Design review of a minibinder against ThiS

A methionine on a β-strand, with a phenylalanine and a tyrosine nearby, was the most distinctive residue of this site on ThiS, a bacterial thiamine biosynthesis protein. Around it lay further strand residues, a helical stretch bearing a proline and an arginine, several loops and the C-terminal tail.

Target sequence: MARVVVAPALSRRLPGQGDDRELALDLPGDTVADVLGALFARHPPLRGYVLDEQGAPRRHIALFIDGDALQPKNELSRPVSPGAEIYVMQALSGG

The starting design was a helical minibinder of 69 residues: SEEDLEKMSEEELEKEIIRLLEETREKGKKYDPKDLEQLIKELKDFFAKRAKTKKNKIKLIMVIIEFIQ

The predicted pose of the binder on its target:
């Protein structure tokens, strides 16, 4: 299980979420893609906020695994260790 | 540059990136000030709670710098 934390700038876009609160979930998956897929199953609007139409992270989205930036950012097949933390944040956005 | 960031202490890194973001806010006006304030807040939280090493802090800073350019 990995812990996924969605920073408040993103999580505030979801129905029923507080403006100041991050969203934190424990989700299954062997890769970043697997864990993100589980996240999107729980919160479908996040898929469009985080990924573009090609399935790559949007330019204004940053992903970190245990504080280590995912680079190249589109390497979603990267393995995730049990107990890892995936942090998803919006760097800047107009909307 | 990444090399310049590696020479700085962790405290200096946080101060420098916050300074750059505040400078961008005043100069650019092309970013919503509310979004920029939120980013500064989340950066501070990341430095306090999630980044385990100086290297990880530098990686976040490089991502942000690349985006604001």

Each mutant was made from the best design up to that point, called the parent. Nothing was measured: the structures were computed, and every effect on binding reflects how a predictive model rated the interface.

Y31R was predicted to weaken binding relative to the starting design. The mutation replaced an aromatic side chain with a flexible, positively charged one in the loop between the binder's second and third helices. Neither design could be placed reliably on the target, so no contact could explain the difference. Y31 was retained.

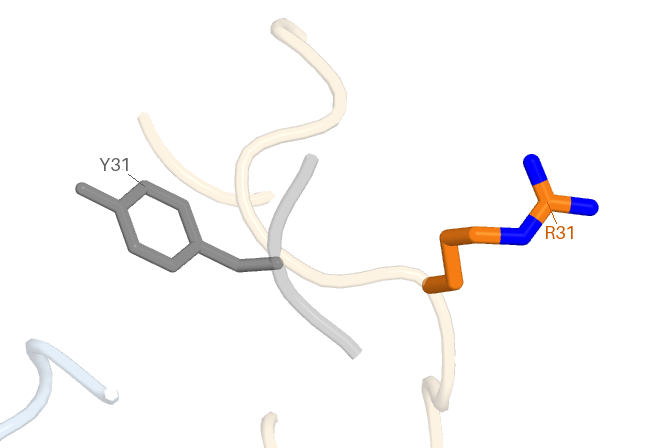
Y31R, with the old binder laid onto the new pose, the old side chain in gray and the new one in orange; target residues are blue in close-ups, but none is near enough to be drawn here. Only one of the repeated predictions is pictured each time, with dashes for its possible hydrogen bonds; the text follows the consensus of the predictions, so the two can differ.

With F67Q, predicted binding was essentially unchanged. A large hydrophobic ring on the binder's fourth helix became a polar amide, but the binder's position on the target was uncertain both before and after. The comparison therefore said little about what this position would need in a formed interface, and the starting design remained the parent.

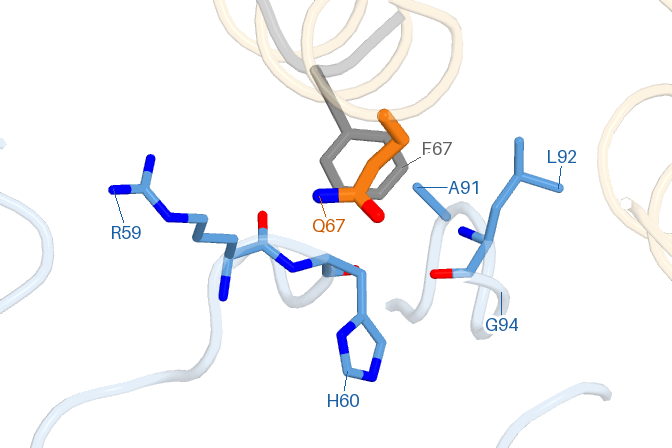
F67Q, shown with target residues R59, H60, A91, L92 and G94.

N56Q was predicted to stabilize the complex greatly. The parent, with asparagine at this position on the fourth helix, had no well-defined binding mode. In the mutant, Q56 formed a hydrogen bond to the backbone of target D66 and rested against G67 and D68 in the same target loop. Glutamine carries the same amide as asparagine on a side chain that is one methylene longer, and the added reach plausibly let it meet the loop backbone. Without a reliable parent complex for comparison, it was unclear how much of the gain came from that bond itself. The N56Q mutant became the parent.

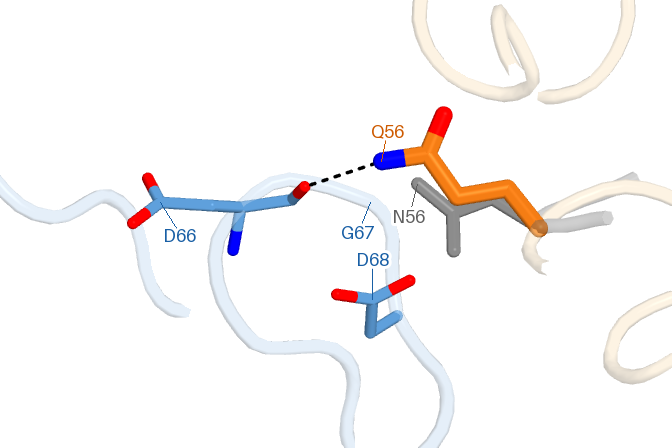
N56Q beside target residues D66, G67 and D68.

On this new parent, F67M was predicted to impair binding. Binder F67 had lain against target A62, M89 and A91, spanning strand residues and the start of the tail, whereas methionine kept only A91. Elsewhere, binder Y31 lost contact with target S93 and binder K59 with target A69, although binder R50 gained a salt bridge to target E22. Being hydrophobic was apparently not enough at position 67. A broad, rigid ring probably covered these small alanines and the methionine better than a narrow, flexible chain could. F67 stayed.

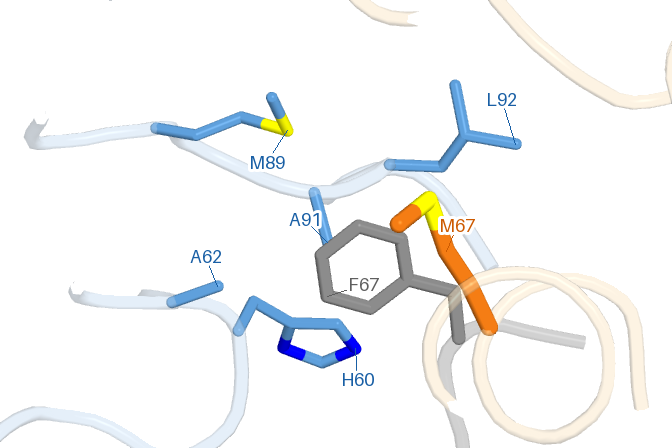
F67M among target residues H60, A62, M89, A91 and L92.

Q56R was predicted to destabilize the complex. Arginine still touched target G67, but it lacked the glutamine's hydrogen bond to the D66 backbone and its contact with D68. Binder L60, a turn further along the helix, also came away from target F64. A positive charge might seem suited to a loop containing two aspartates, yet no salt bridge appeared. Taken with the asparagine result, this suggested that the loop favored an amide of the proper length over a complementary charge. Q56 was kept.

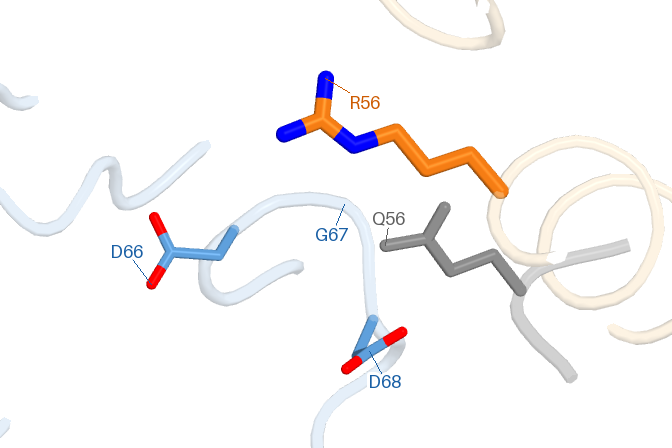
Q56R with target residues D66, G67 and D68.

T24L made no appreciable difference to predicted binding. This position on the binder's second helix had no persistent contact with the target as either threonine or leucine, so the added hydrophobic surface had no evident partner. Binder L39 gained a contact with target M89 while binder Y31 lost its contact with target S93. The mutation was not carried forward.

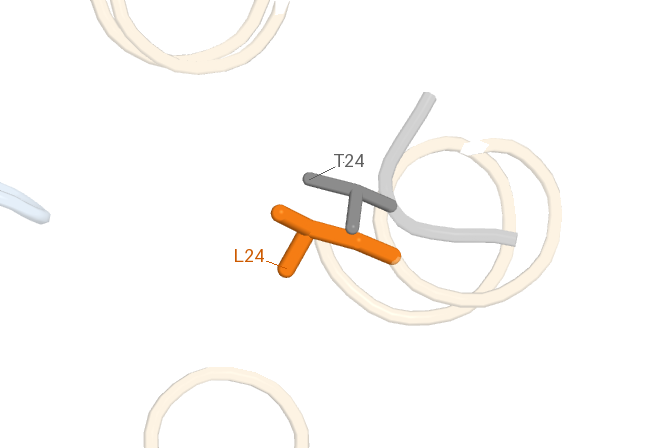
T24L, with no target residue near enough to be drawn.

Binding was predicted to weaken with L43S. From the binder's third helix, L43 had pressed against target M89, and the short, polar serine made no lasting contact with the target. New interactions appeared elsewhere: a salt bridge from binder R50 to target E22, a hydrogen bond from binder Q56 to target D68, and contact between binder F67 and target H60. Binder K59, meanwhile, left target A69. The likeliest reading was that those gains could not make up for lost hydrophobic packing at M89. The parent kept its leucine.

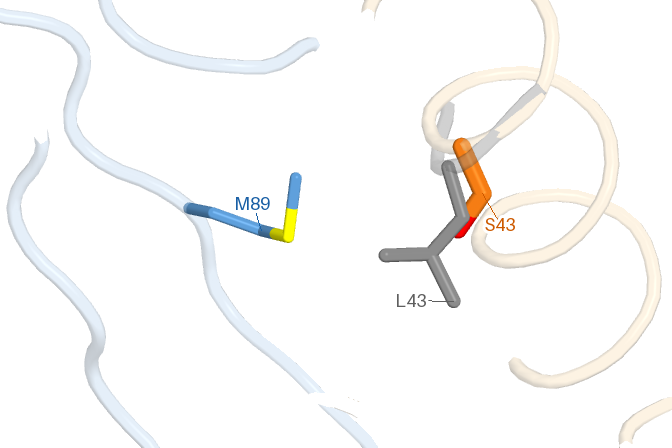
L43S next to target M89.

I18E left the predicted stability of the complex about where it was. Like position 24, this position lay on the binder's second helix, and neither the old side chain nor the new one engaged the target consistently. That probably explains why even a switch from hydrophobic to negatively charged passed with so little effect. The parent was unchanged.

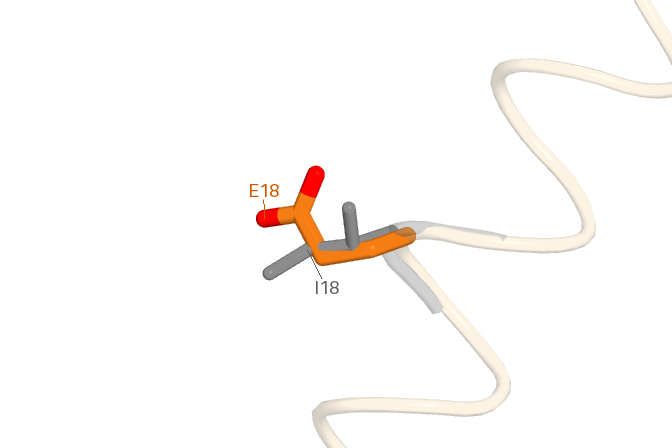
I18E, with no target residue within drawing distance.

L36W was predicted to impair binding. Leucine, early in the binder's third helix, had contacted L92 in the target's tail, and tryptophan did the same without finding another partner. Binder F67 lost target M89 and binder K59 lost target A69, while binder R50 gained the salt bridge to target E22 and binder Q56 the hydrogen bond to target D68. The bulky indole may have shifted the way the binder sat, at the expense of packing elsewhere. L36 was retained.

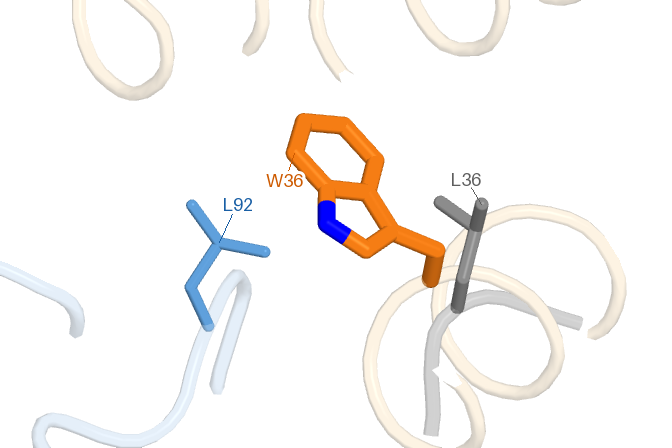
L36W alongside target L92.

L39P was predicted to destabilize the complex severely. Binder L39, on the third helix, had fitted against target A91 and L92, and proline held on to L92 alone. Binder Y31 lost both L92 and S93 of the target, and the salt bridge between binder D35 and target R12 disappeared. Binder T24 and F67 picked up target L92, and binder R50 paired with target E22, without rescuing the design. Proline lacks the backbone NH needed for helical hydrogen bonding, so it probably distorted this stretch as well as removing part of its hydrophobic surface. The mutant was set aside.

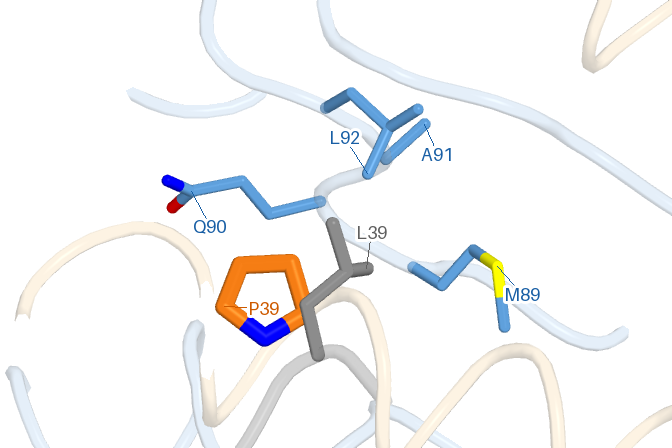
L39P with target residues M89, Q90, A91 and L92.

At the same position, L39E was predicted to weaken binding. Glutamate preserved the leucine's contacts with target A91 and L92 and added hydrogen bonds to the L92 backbone and to S93. Around it, however, binder Y31 and L36 lost target L92, which now met binder T24 and F67, and F67 lost target M89. Partly burying a carboxylate means stripping water from it, and the new hydrogen bonds may not have repaid that cost and the disturbed packing. Glutamate fits a helix far better than proline, consistent with its smaller penalty. Leucine remained.

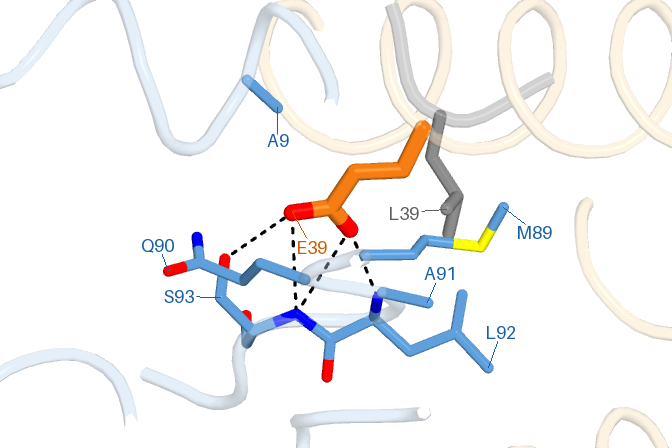
L39E with target A9 and the stretch from M89 to S93.

D35G was predicted to destabilize the complex. The aspartate, near the start of the binder's third helix, had formed a salt bridge with target R12, and glycine had no stable contact to offer in its place. Binder Y31 also lost target L92 and S93, and binder L36 lost L92. The charge pair may have helped hold this end of the helix near the target's tail, but glycine also tends to loosen helices, and the two effects could not be separated. D35 was kept.

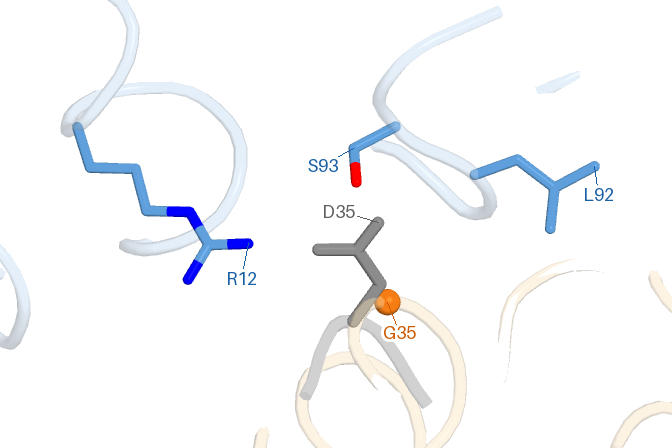
D35G with target residues R12, L92 and S93.

R50S was predicted to impair binding. Toward the other end of the third helix, binder R50 had made a salt bridge with target E85 and lain against target Y87. Serine only grazed target G67 and E85. Arginine seemed to suit this strand because it offered both a charge for the glutamate and a long side chain to lay against the tyrosine ring, and serine supplied neither. The arginine stayed.

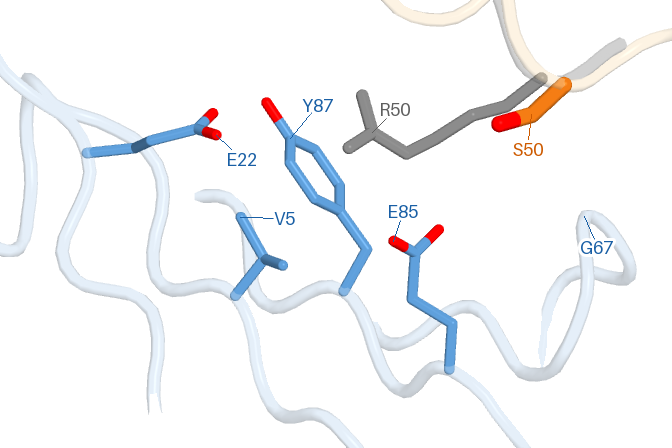
R50S with target residues V5, E22, G67, E85 and Y87.

E42D was predicted to strengthen binding substantially. In the middle of the binder's third helix, E42 had contacted target A7, P8 and A9 and formed a hydrogen bond to the A9 backbone. The shorter aspartate kept that bond and the P8 contact, gave up the other packing and sat near the like charge of target D20. Binder L36 also lost target L92, so these changes alone did not account for the result. The gains came one turn away, where binder Q38 now lay against target P8 and R12 and formed a hydrogen bond to target D20. Holding the same backbone with a shorter side chain may have drawn this part of the helix closer and brought Q38 into reach. The parent became N56Q+E42D.

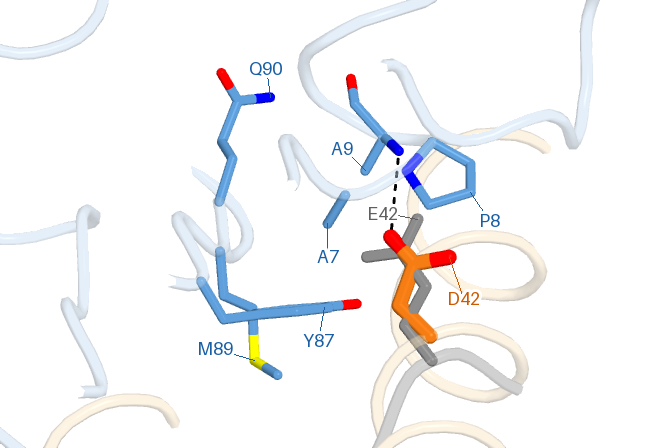
E42D with target residues A7, P8, A9, Y87, M89 and Q90.

Against that parent, F67I was predicted to weaken binding. Like methionine before it, isoleucine retained target A91 but lost A62 and M89. The backbones of binder E66 and Q69 also lost their hydrogen bonds to target R59, while binder D42 gained contact with target A7. The shorter, branched side chain apparently could not span the patch covered by the ring, and it may have unsettled the binder's C-terminus too. F67 was again retained.

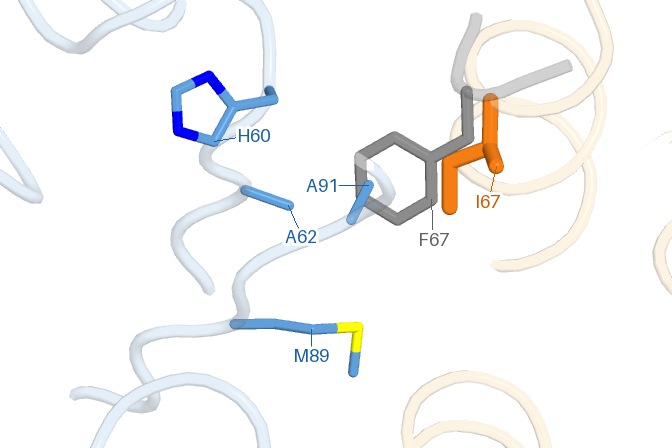
F67I among target residues H60, A62, M89 and A91.

L43F was predicted to impair binding sharply. Phenylalanine still contacted target M89, as leucine had, but binder F67 lost M89 and met target H60 instead. Binder Q38 lost its hydrogen bond to target D20. Binder D42 was no longer close to that like charge and gained target A7, and binder Q56 formed a hydrogen bond to target D68, but these changes did not compensate. A second ring probably crowded the space around M89. With serine apparently too small and polar and phenylalanine too bulky, leucine was the best fit of the three and was kept.

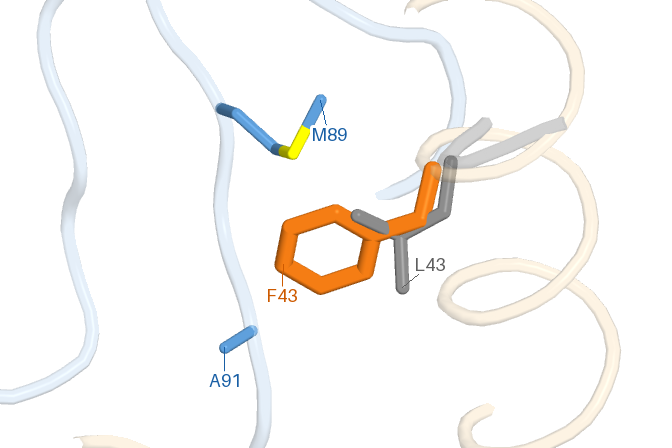
L43F beside target residues M89 and A91.

The best design overall was N56Q+E42D, which had a confidently modelled interface and was predicted to bind far more strongly than the starting design. Its sequence was: SEEDLEKMSEEELEKEIIRLLEETREKGKKYDPKDLEQLIKDLKDFFAKRAKTKKQKIKLIMVIIEFIQ

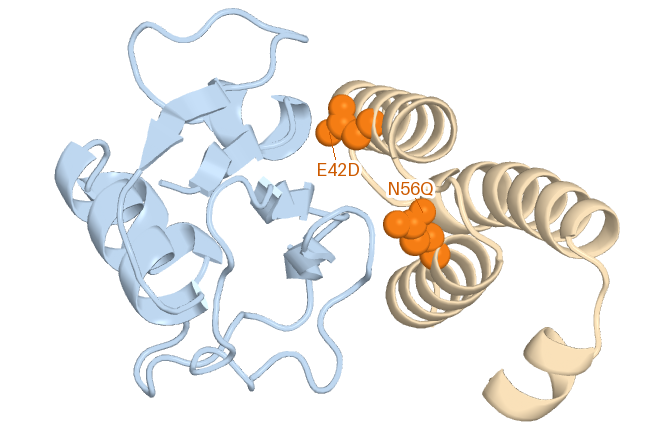
The whole final complex, with the target in pale blue, the binder in pale orange and the side chains of N56Q+E42D as orange spheres.

The predictions favored a binder that laid its third and fourth helices over the target's hydrophobic strands and tail. At target M89 they preferred a medium-sized aliphatic side chain at binder position 43 and an aromatic ring at 67, and at target A91 and L92 they preferred leucine at 39. Binder F46, L60 and V63 covered target F64, and binder Y31 lay on the tail, although none of these was varied in a well-defined complex.

Around that center, the predictions favored polar side chains of particular length: glutamine at binder 56 for the target's D66 backbone, and aspartate at binder 42 for its A9 backbone, with binder Q38 alongside. They also favored an acid at binder 35 facing target R12, and arginine at binder 50 facing target E85, Y87 and, in the final complex, E22. Binder D42 and D45 remained near the like charges of target D20 and E22, at an unknown cost. The changes to avoid were extra bulk at binder 36 or 43, a small polar residue at 43 or 50, a charge at 39 or 56, loss of the ring at 67, and proline or glycine in the third helix. The mutations at binder 18 and 24, which had no lasting target contact, offered no predicted benefit.